The target is an antibiotic biosynthesis monooxygenase from Actinomycetes, possibly one domain of a longer protein. The binder is an antibody Fv with a heavy chain (HC) and a light chain (LC). Residues are numbered sequentially along each chain as shown, not by an antibody scheme.

Target sequence: MSVIMIAEVAGADATFIDAMRAAGVAEALATRPGFVSHISGAADSGYRVVEVWESREAHQDWVDKVVLPNMPPGAPAPTTEYIDLLMAVPEG

Starting design: VH: QVQLQQSGAELVKPGASVKISCKASGVTFTRYIDNWVKQRPGKGLEWIGQIIPFLRVINYNGKFKGKATLTADKSSSTAYMQLSSLSSEDSAVYFCARMDTSDIDKLTFYWGQGTSVTVSS VL: DIQMTQTTSSLSASLGDRVTISCRASQDVNNDLNWYQQKPDGTVKLLIYYASKLHSGVPSRFSGSGSGTDYSLTISNLEQEDIATYFCQQILLPPWTFGGGTKLEIK

Here is the predicted structure of the unmutated complex.
Amino acid sequence: MSVIMIAEVAGADATFIDAMRAAGVAEALATRPGFVSHISGAADSGYRVVEVWESREAHQDWVDKVVLPNMPPGAPAPTTEYIDLLMAVPEG
Amino acid sequence: QVQLQQSGAELVKPGASVKISCKASGVTFTRYIDNWVKQRPGKGLEWIGQIIPFLRVINYNGKFKGKATLTADKSSSTAYMQLSSLSSEDSAVYFCARMDTSDIDKLTFYWGQGTSVTVSS
Amino acid sequence: DIQMTQTTSSLSASLGDRVTISCRASQDVNNDLNWYQQKPDGTVKLLIYYASKLHSGVPSRFSGSGSGTDYSLTISNLEQEDIATYFCQQILLPPWTFGGGTKLEIK
Repeated sequence: MSVIMIAEVAGADATFIDAMRAAGVAEALATRPGFVSHISGAADSGYRVVEVWESREAHQDWVDKVVLPNMPPGAPAPTTEYIDLLMAVPEG
Repeated sequence: QVQLQQSGAELVKPGASVKISCKASGVTFTRYIDNWVKQRPGKGLEWIGQIIPFLRVINYNGKFKGKATLTADKSSSTAYMQLSSLSSEDSAVYFCARMDTSDIDKLTFYWGQGTSVTVSS
Repeated sequence: DIQMTQTTSSLSASLGDRVTISCRASQDVNNDLNWYQQKPDGTVKLLIYYASKLHSGVPSRFSGSGSGTDYSLTISNLEQEDIATYFCQQILLPPWTFGGGTKLEIK
């Protein structure tokens, strides 16, 4: 079942993405099996990420292999929530 | 099974451009990544870049940015790579390779037969 | 960039031998590593993906092992058709770099 993944890095601001881009994380994300889409931005509470994945296991593998090892020093572990995907526009 | 057929060998002059095609046939997947790889004699393999049609993403190895331009035509199931401002260092065999990304646990990767490009003065 | 090193560029072995080809990454690639076979006519195919998983249609005498920075391809019971050059590739982070290759010959 495809999932909507919602995550936040508490207290992180717009500079969070600079470190991830420098490591090639965005390019790697586009190649991960099961990846569908990514949007993210800085909220008052932290850096907020919304992604669609074909399974939560695909996202967990991505986090373990790439995201966590490339987190900026001192950044807290992201909080993560999974919601079943019922509708997407555009489809697919 | 996916089969990748590349365009034929090219003999070109320095400063020219060349465009190599890679046509997929057989059972095709909607979620795939087309990669391009360079092989010079005795030099091994270099990743040039990739095009990901279903995400509308193109990624380049920085070494090939400005040298290679990747495009695709979904209606003909054909990927293209253009090489510009050719020099002797561009003489190589160029491969396309399609990665199926539909299954997290099972990676499938098909290679074209290669296209020889010879740049001669 | 992650550098992939295959220190053995050429290897000779006899039919029936067990052969091991090594690949070292400049940093942990977390088993995101593929092995490819390139036959003398230039054709390339995937043998092993994710360090140890056998690609469909590949004979079971091929196996992959390793973790972290050190990986190996093993060919048991070497056959004539195994004359080829073998490449590793990391698929963790771009650029998706290859090892320099190990050419296998049968004496």

In the starting model, HC covers the target's stretch from A30 to F35 and reaches E54 and A58. HC R31 forms a salt bridge with the target's E54, while I33, I52, L55 and I104 make mostly greasy contacts. LC sits over the neighbouring helices: D32 pairs with the target's R32 and K65, L92 lies against K65 and V66, and P94 and W96 cover G24 to T31. Every structure here is a computed model, and whether a swap helps or hurts is likewise a computer's forecast that no experiment has checked.

### HC position 55

What does L to A at HC position 55, in CDR-H2, do to binding? Binding is predicted to improve, so the swap is carried forward. L55 rests on the target's A30 and F35, whereas A55 only grazes A30. In exchange, neighbouring F54 now lies against F35, and the N59 side chain hydrogen-bonds to the backbone of E27. Perhaps the smaller alanine makes room for these contacts.

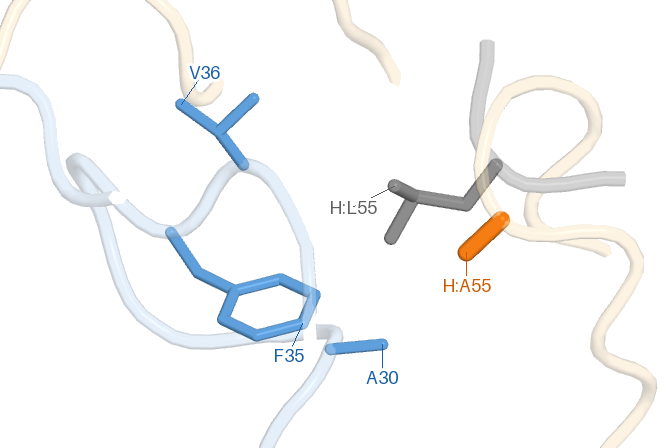
L55A on HC, with the old side chain in gray, the new one in orange and the target's A30, F35 and V36 in blue. These views use one predicted model apiece and draw its polar contacts as dashes; the text goes by what most predictions agree on, which may be fewer bonds.

### HC position 59

Can I order N to K at HC position 59 without worrying about losing binding? No, binding likely drops, and N59 stays. The asparagine side chain touches the target's E27 and hydrogen-bonds to its backbone. Lysine gives up that bond for a salt bridge with E27, and LC W96 loses A28. An exposed salt bridge may simply not repay what is lost.

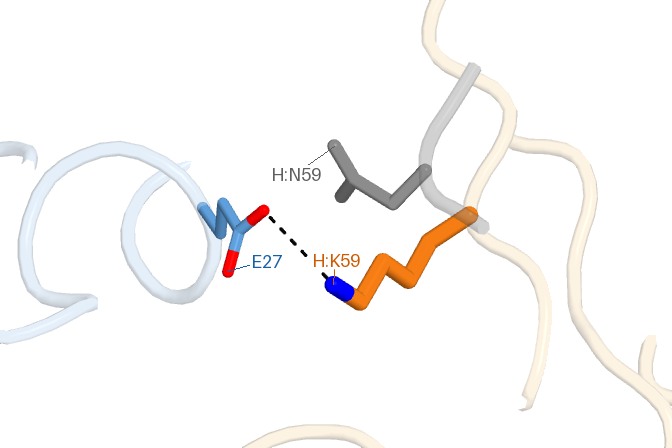
N59K on HC, beside the target's E27.

### HC positions 54 and 102

Would F to R at HC position 54, together with S to D at HC position 102, hurt how this binder sticks to the target? Yes, it's predicted to hurt badly, and neither swap is kept. F54 lies on the target's F35 and V36, and S102 just brushes E54. For this double mutant the model settles on no trustworthy placement, so there are no new contacts to read. Arginine is a charged replacement for a greasy ring, and aspartate brings a negative charge towards E54; the pair can't tell us which matters more.

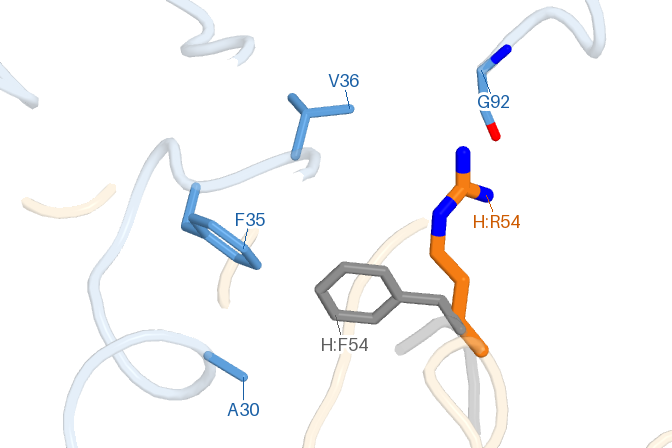
F54R on HC, laid onto the earlier design's pose, near the target's A30, F35, V36 and G92.

### LC position 92

What is the effect of L to W at LC position 92, in CDR-L3? Binding is expected to suffer heavily, and L92 stays. In the best design so far, the leucine rests on the target's K65. The tryptophan mutant has no placement the model trusts, so its contacts can't be compared. Tryptophan is much bulkier than leucine, and a lack of room is a plausible reason.

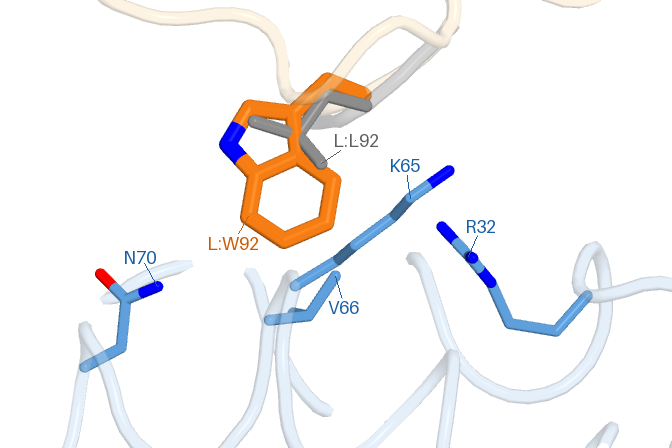
L92W on LC, laid onto the earlier design's pose, near the target's R32, K65, V66 and N70.

### HC position 54 again

Can I order F to H at HC position 54 and expect to keep binding? Yes, binding should improve, and the swap is carried forward. F54 covers the target's F35 and V36 with a greasy ring. H54 gives up that packing, but its side chain hydrogen-bonds to the backbone of F35. Nearby, I52 gains T31, V57 gains A30 and I104 gains D61, though LC W96 loses A28. A ring that is both flat and polar seems to suit this spot.

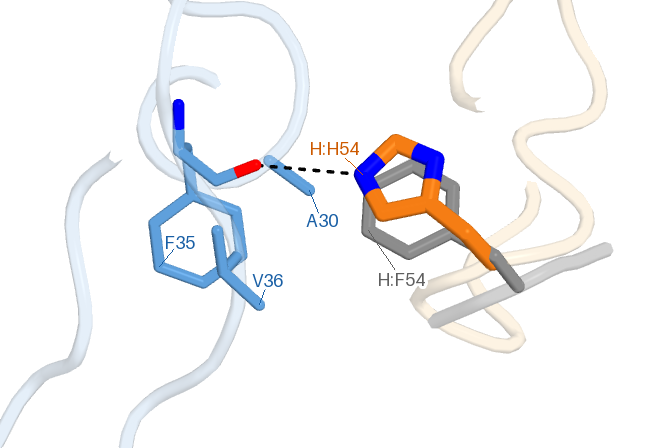
F54H on HC, beside the target's A30, F35 and V36.

### HC position 102

Would S to D at HC position 102, this time alone, hurt how the binder sticks? Yes, the predicted loss is large, and S102 stays. The serine only brushes the target's E54, and the aspartate mutant again has no reliable modelled placement. Repulsion between two negative charges is the likeliest reason. This also means the earlier double mutant says little about arginine at position 54, since S102D is enough to cause trouble by itself.

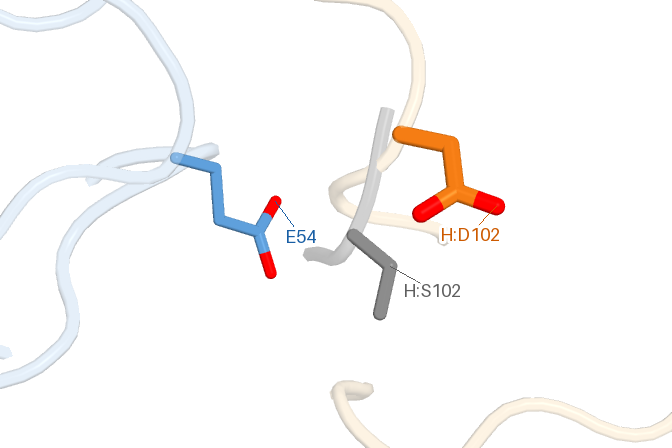
S102D on HC, facing the target's E54.

### HC position 52 and LC position 32

What happens with I to V at HC position 52 plus D to V at LC position 32? Binding is predicted to suffer severely, and neither swap is kept. V52 still touches the target's A30 but loses T31. V32 still touches K65, but the salt bridges from D32 to R32 and K65 are gone. Losing a negative charge between two positive residues is a likely cause, though the pair doesn't isolate it.

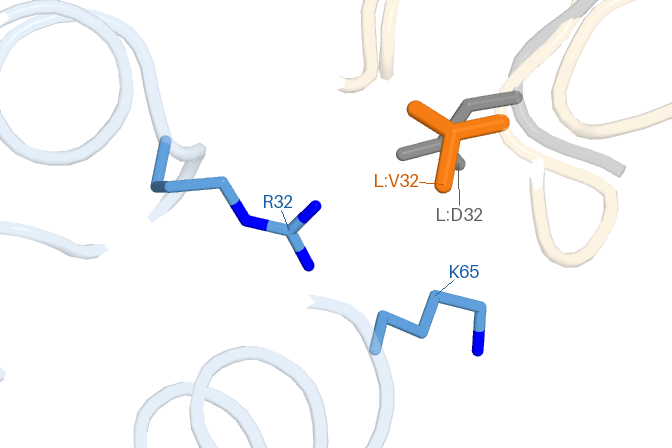
D32V on LC, between the target's R32 and K65.

### HC position 104

Can I order I to K at HC position 104, in CDR-H3, without losing binding? Yes, binding should hold steady, but with no gain the isoleucine stays. I104 rests on the target's A58 and D61; K104 lies along P33, E57 and A58 instead. Lysine's long, partly greasy chain may be what lets it stand in here.

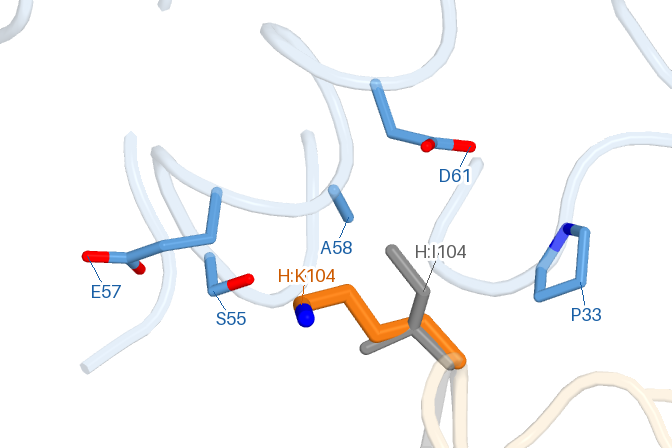
I104K on HC, among the target's P33, S55, E57, A58 and D61.

### HC position 107 and LC position 30

Would L to I at HC position 107, combined with N to K at LC position 30, hurt binding? No, it should help, actually, and both swaps are carried forward. L107 has no steady contact with the target, while I107 rests on P33. N30 hydrogen-bonds to K65 through both its backbone and its side chain; K30 keeps the backbone bond and the packing but loses the side-chain bond. The new P33 contact may contribute, but the two swaps were only tried together, so the credit can't be divided.

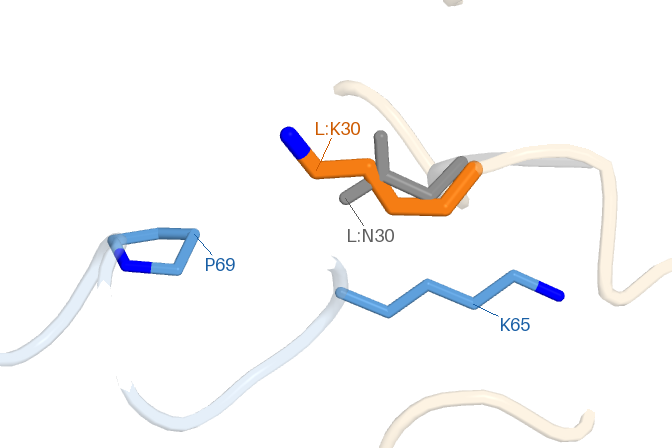
N30K on LC, beside the target's K65 and P69.

### LC positions 92 and 93

What do L to T at LC position 92 and L to W at LC position 93 do together? Binding is predicted to fall sharply, and neither is kept. L92 rests on the target's V66, which T92 only grazes, while W93 settles onto A28 and V66. Across the interface, HC R31 loses its salt bridge with E54 and I33 loses T31. A large side chain may be shifting the binder, but the pair leaves the culprit open.

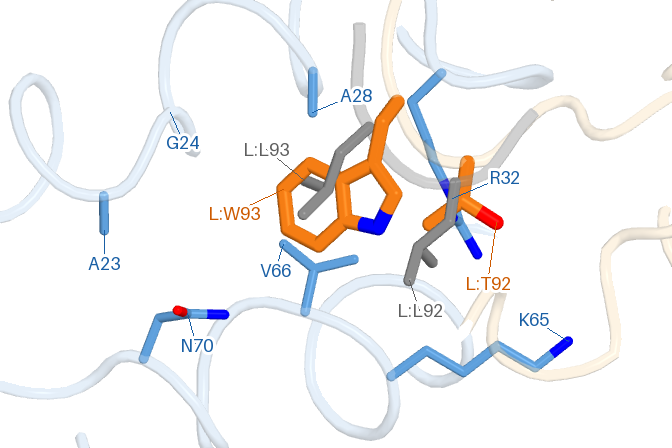
L92T and L93W on LC, near the target's A28, K65 and V66.

### LC position 92 once more

Can I order L to I at LC position 92 and keep binding? Yes, it should hold steady, though leucine remains in the best design so far. L92 rests on the target's V66, and I92 reaches both V66 and K65. The two side chains are equally greasy and the same size, which fits the even result.

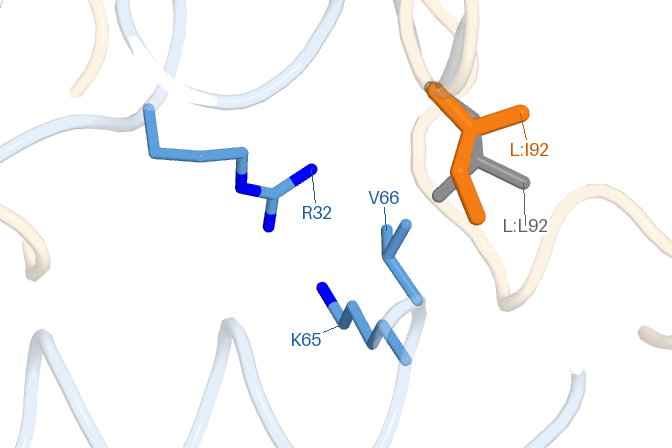
L92I on LC, beside the target's R32, K65 and V66.

### HC position 105

Would D to P at HC position 105 hurt how this binder sticks? Yes, it's predicted to hurt, and D105 stays. Neither residue has a steady contact with the target, so the change shows up around it: T101 loses its backbone hydrogen bond with G34, I104 loses D61 and LC L92 loses V66. Proline stiffens a chain, and that may disturb the CDR-H3 loop.

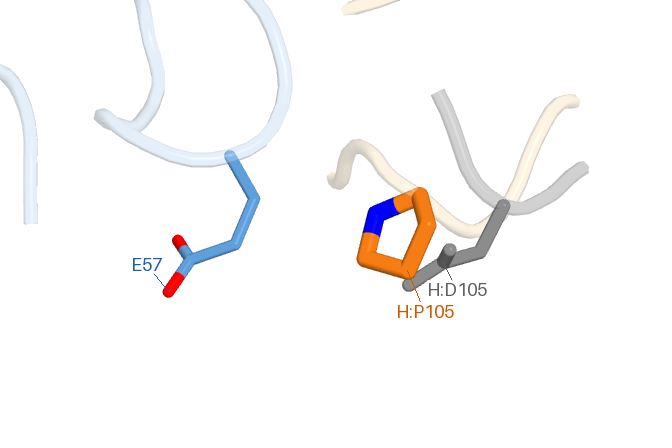
D105P on HC, with the target's E57 nearby.

### HC position 52 and LC position 96

What is the effect of I to D at HC position 52 with W to D at LC position 96? Binding is expected to suffer greatly, and neither swap is kept. I52 rests on the target's A30 and T31, and W96 on T31. D52 merely brushes F35, and D96 has no steady contact at all. Small charged side chains are poor substitutes for greasy ones, although the two losses can't be weighed separately.

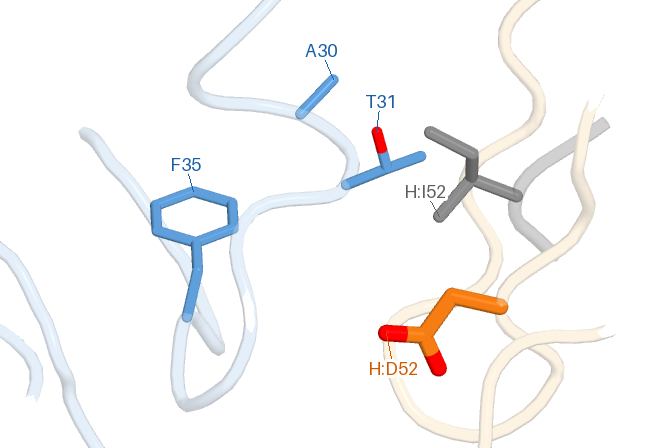
I52D on HC, near the target's A30, T31 and F35.

### HC position 104 and LC position 32

Can I order I to V at HC position 104 together with D to G at LC position 32? No, a large drop in binding is likely, and neither is kept. I104 touches the target's P33, A58 and D61, and D32 pairs with R32 and K65. In the mutant the whole binder sits differently: V104 only grazes A77, and G32 touches nothing steadily. Glycine can't supply the missing negative charge, which may matter, but the pair isolates neither swap.

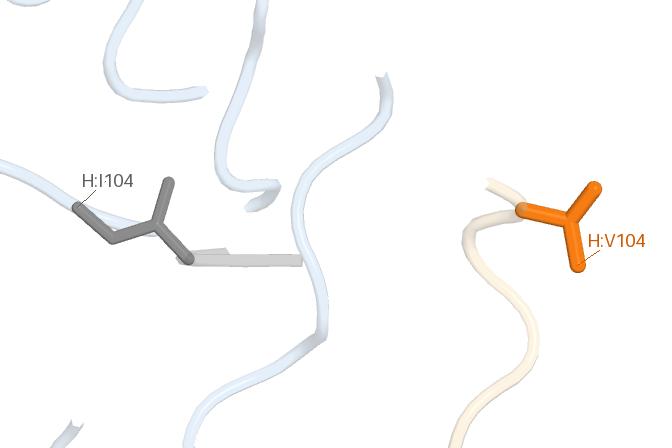
I104V on HC, with the old binder laid onto the new pose and no target residue close enough to draw.

### HC position 103

Would D to Y at HC position 103 hurt binding? No, likely no real effect, and D103 stays. The aspartate grazes the target's P33 and E54, whereas Y103 rests on E54. I104 gains a backbone hydrogen bond to E54, but R31 loses its salt bridge there. These gains and losses may roughly cancel.

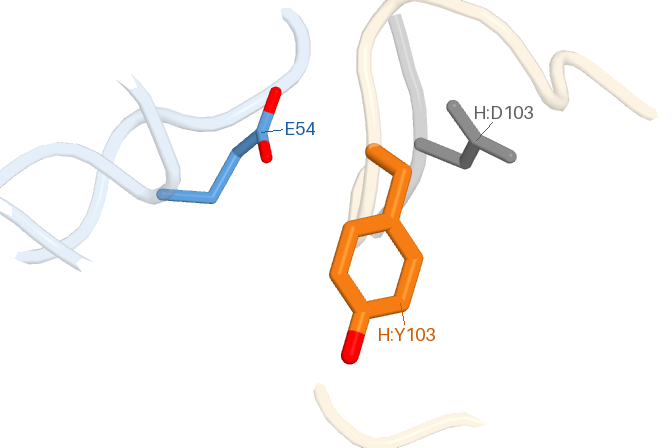
D103Y on HC, beside the target's E54.

### LC position 91

What does I to E at LC position 91 do to binding? It is predicted to suffer greatly, and I91 stays. Both side chains only graze the target's R32, and glutamate forms no salt bridge with it. LC D32 does end up near D61, another negative charge, but the contacts don't explain a drop this large.

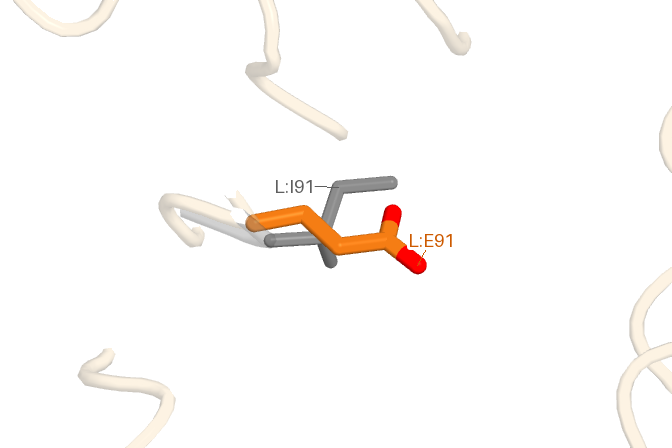
I91E on LC, with no target residue close enough to draw.

### HC positions 33 and 103

Can I order I to V at HC position 33 plus D to E at HC position 103 without losing binding? Yes, binding should hold steady, though neither swap is adopted. I33 rests on the target's T31, while V33 only grazes T31 and A30. E103 still brushes P33 but no longer E54. H54 loses its hydrogen bond to F35, and LC L92 gains K65. Both swaps are conservative, which fits the flat result.

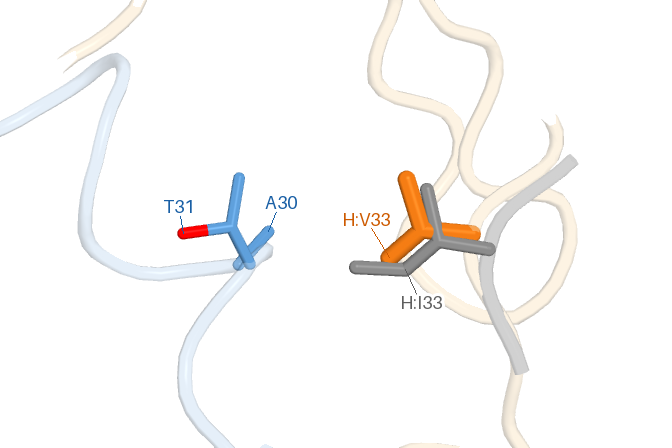
I33V on HC, near the target's A30 and T31.

### LC position 50

Would Y to R at LC position 50, in CDR-L2, hurt how the binder sticks? No, likely no real effect, and Y50 stays. The tyrosine grazes the target's P33 and K65. R50 forms a salt bridge with D61 but sits close to K65, which is also positive, so attraction and repulsion may offset each other.

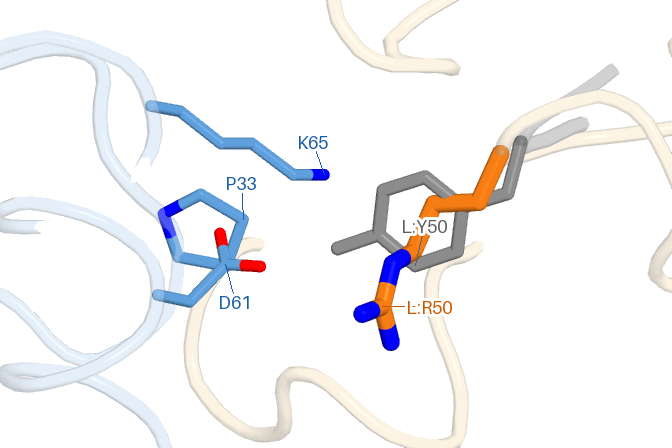
Y50R on LC, among the target's P33, D61 and K65.

### What this target wants

The best design overall carries L55A, F54H and L107I on HC and N30K on LC, and is predicted to bind far better than the start.

Final design: VH: QVQLQQSGAELVKPGASVKISCKASGVTFTRYIDNWVKQRPGKGLEWIGQIIPHARVINYNGKFKGKATLTADKSSSTAYMQLSSLSSEDSAVYFCARMDTSDIDKITFYWGQGTSVTVSS VL: DIQMTQTTSSLSASLGDRVTISCRASQDVKNDLNWYQQKPDGTVKLLIYYASKLHSGVPSRFSGSGSGTDYSLTISNLEQEDIATYFCQQILLPPWTFGGGTKLEIK

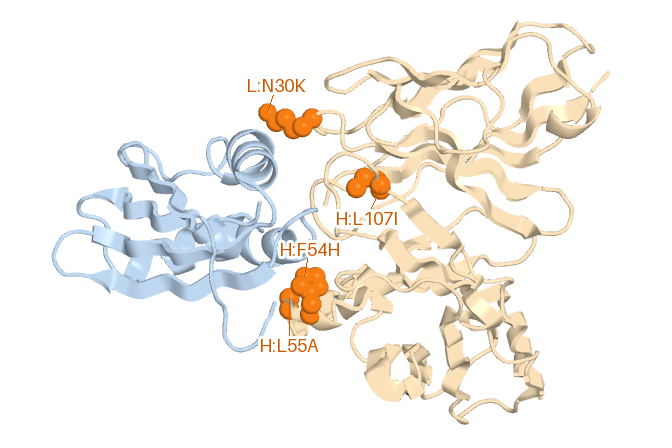
The whole final complex, with the target in pale blue, the binder in pale orange and the side chains that differ from the start as orange spheres.

For HC, the predictions favor a small residue at 55 beside a polar ring at 54 that can hydrogen-bond to the backbone of F35. They favor asparagine over lysine at 59, next to E27. Greasy side chains at 52 and 33 suit A30 and T31; valine at 33 looks tolerable, while 52 was only changed alongside other swaps. Position 104 accepts isoleucine or lysine, and isoleucine at 107 comes with a contact to P33.

For LC, leucine or isoleucine suits 92, and tryptophan does not. Aspartate at 32 looks worth keeping between R32 and K65, since both mutants lacking it fare much worse, though each carried a second swap. W96 covers T31, and its loss was tested only in a pair.

The clearest warnings concern acidic swaps at HC 102 and LC 91, and proline at HC 105. A new salt bridge is no guarantee either: lysine at HC 59 gains one and is still predicted to bind worse, and arginine at LC 50 gains one with no predicted benefit.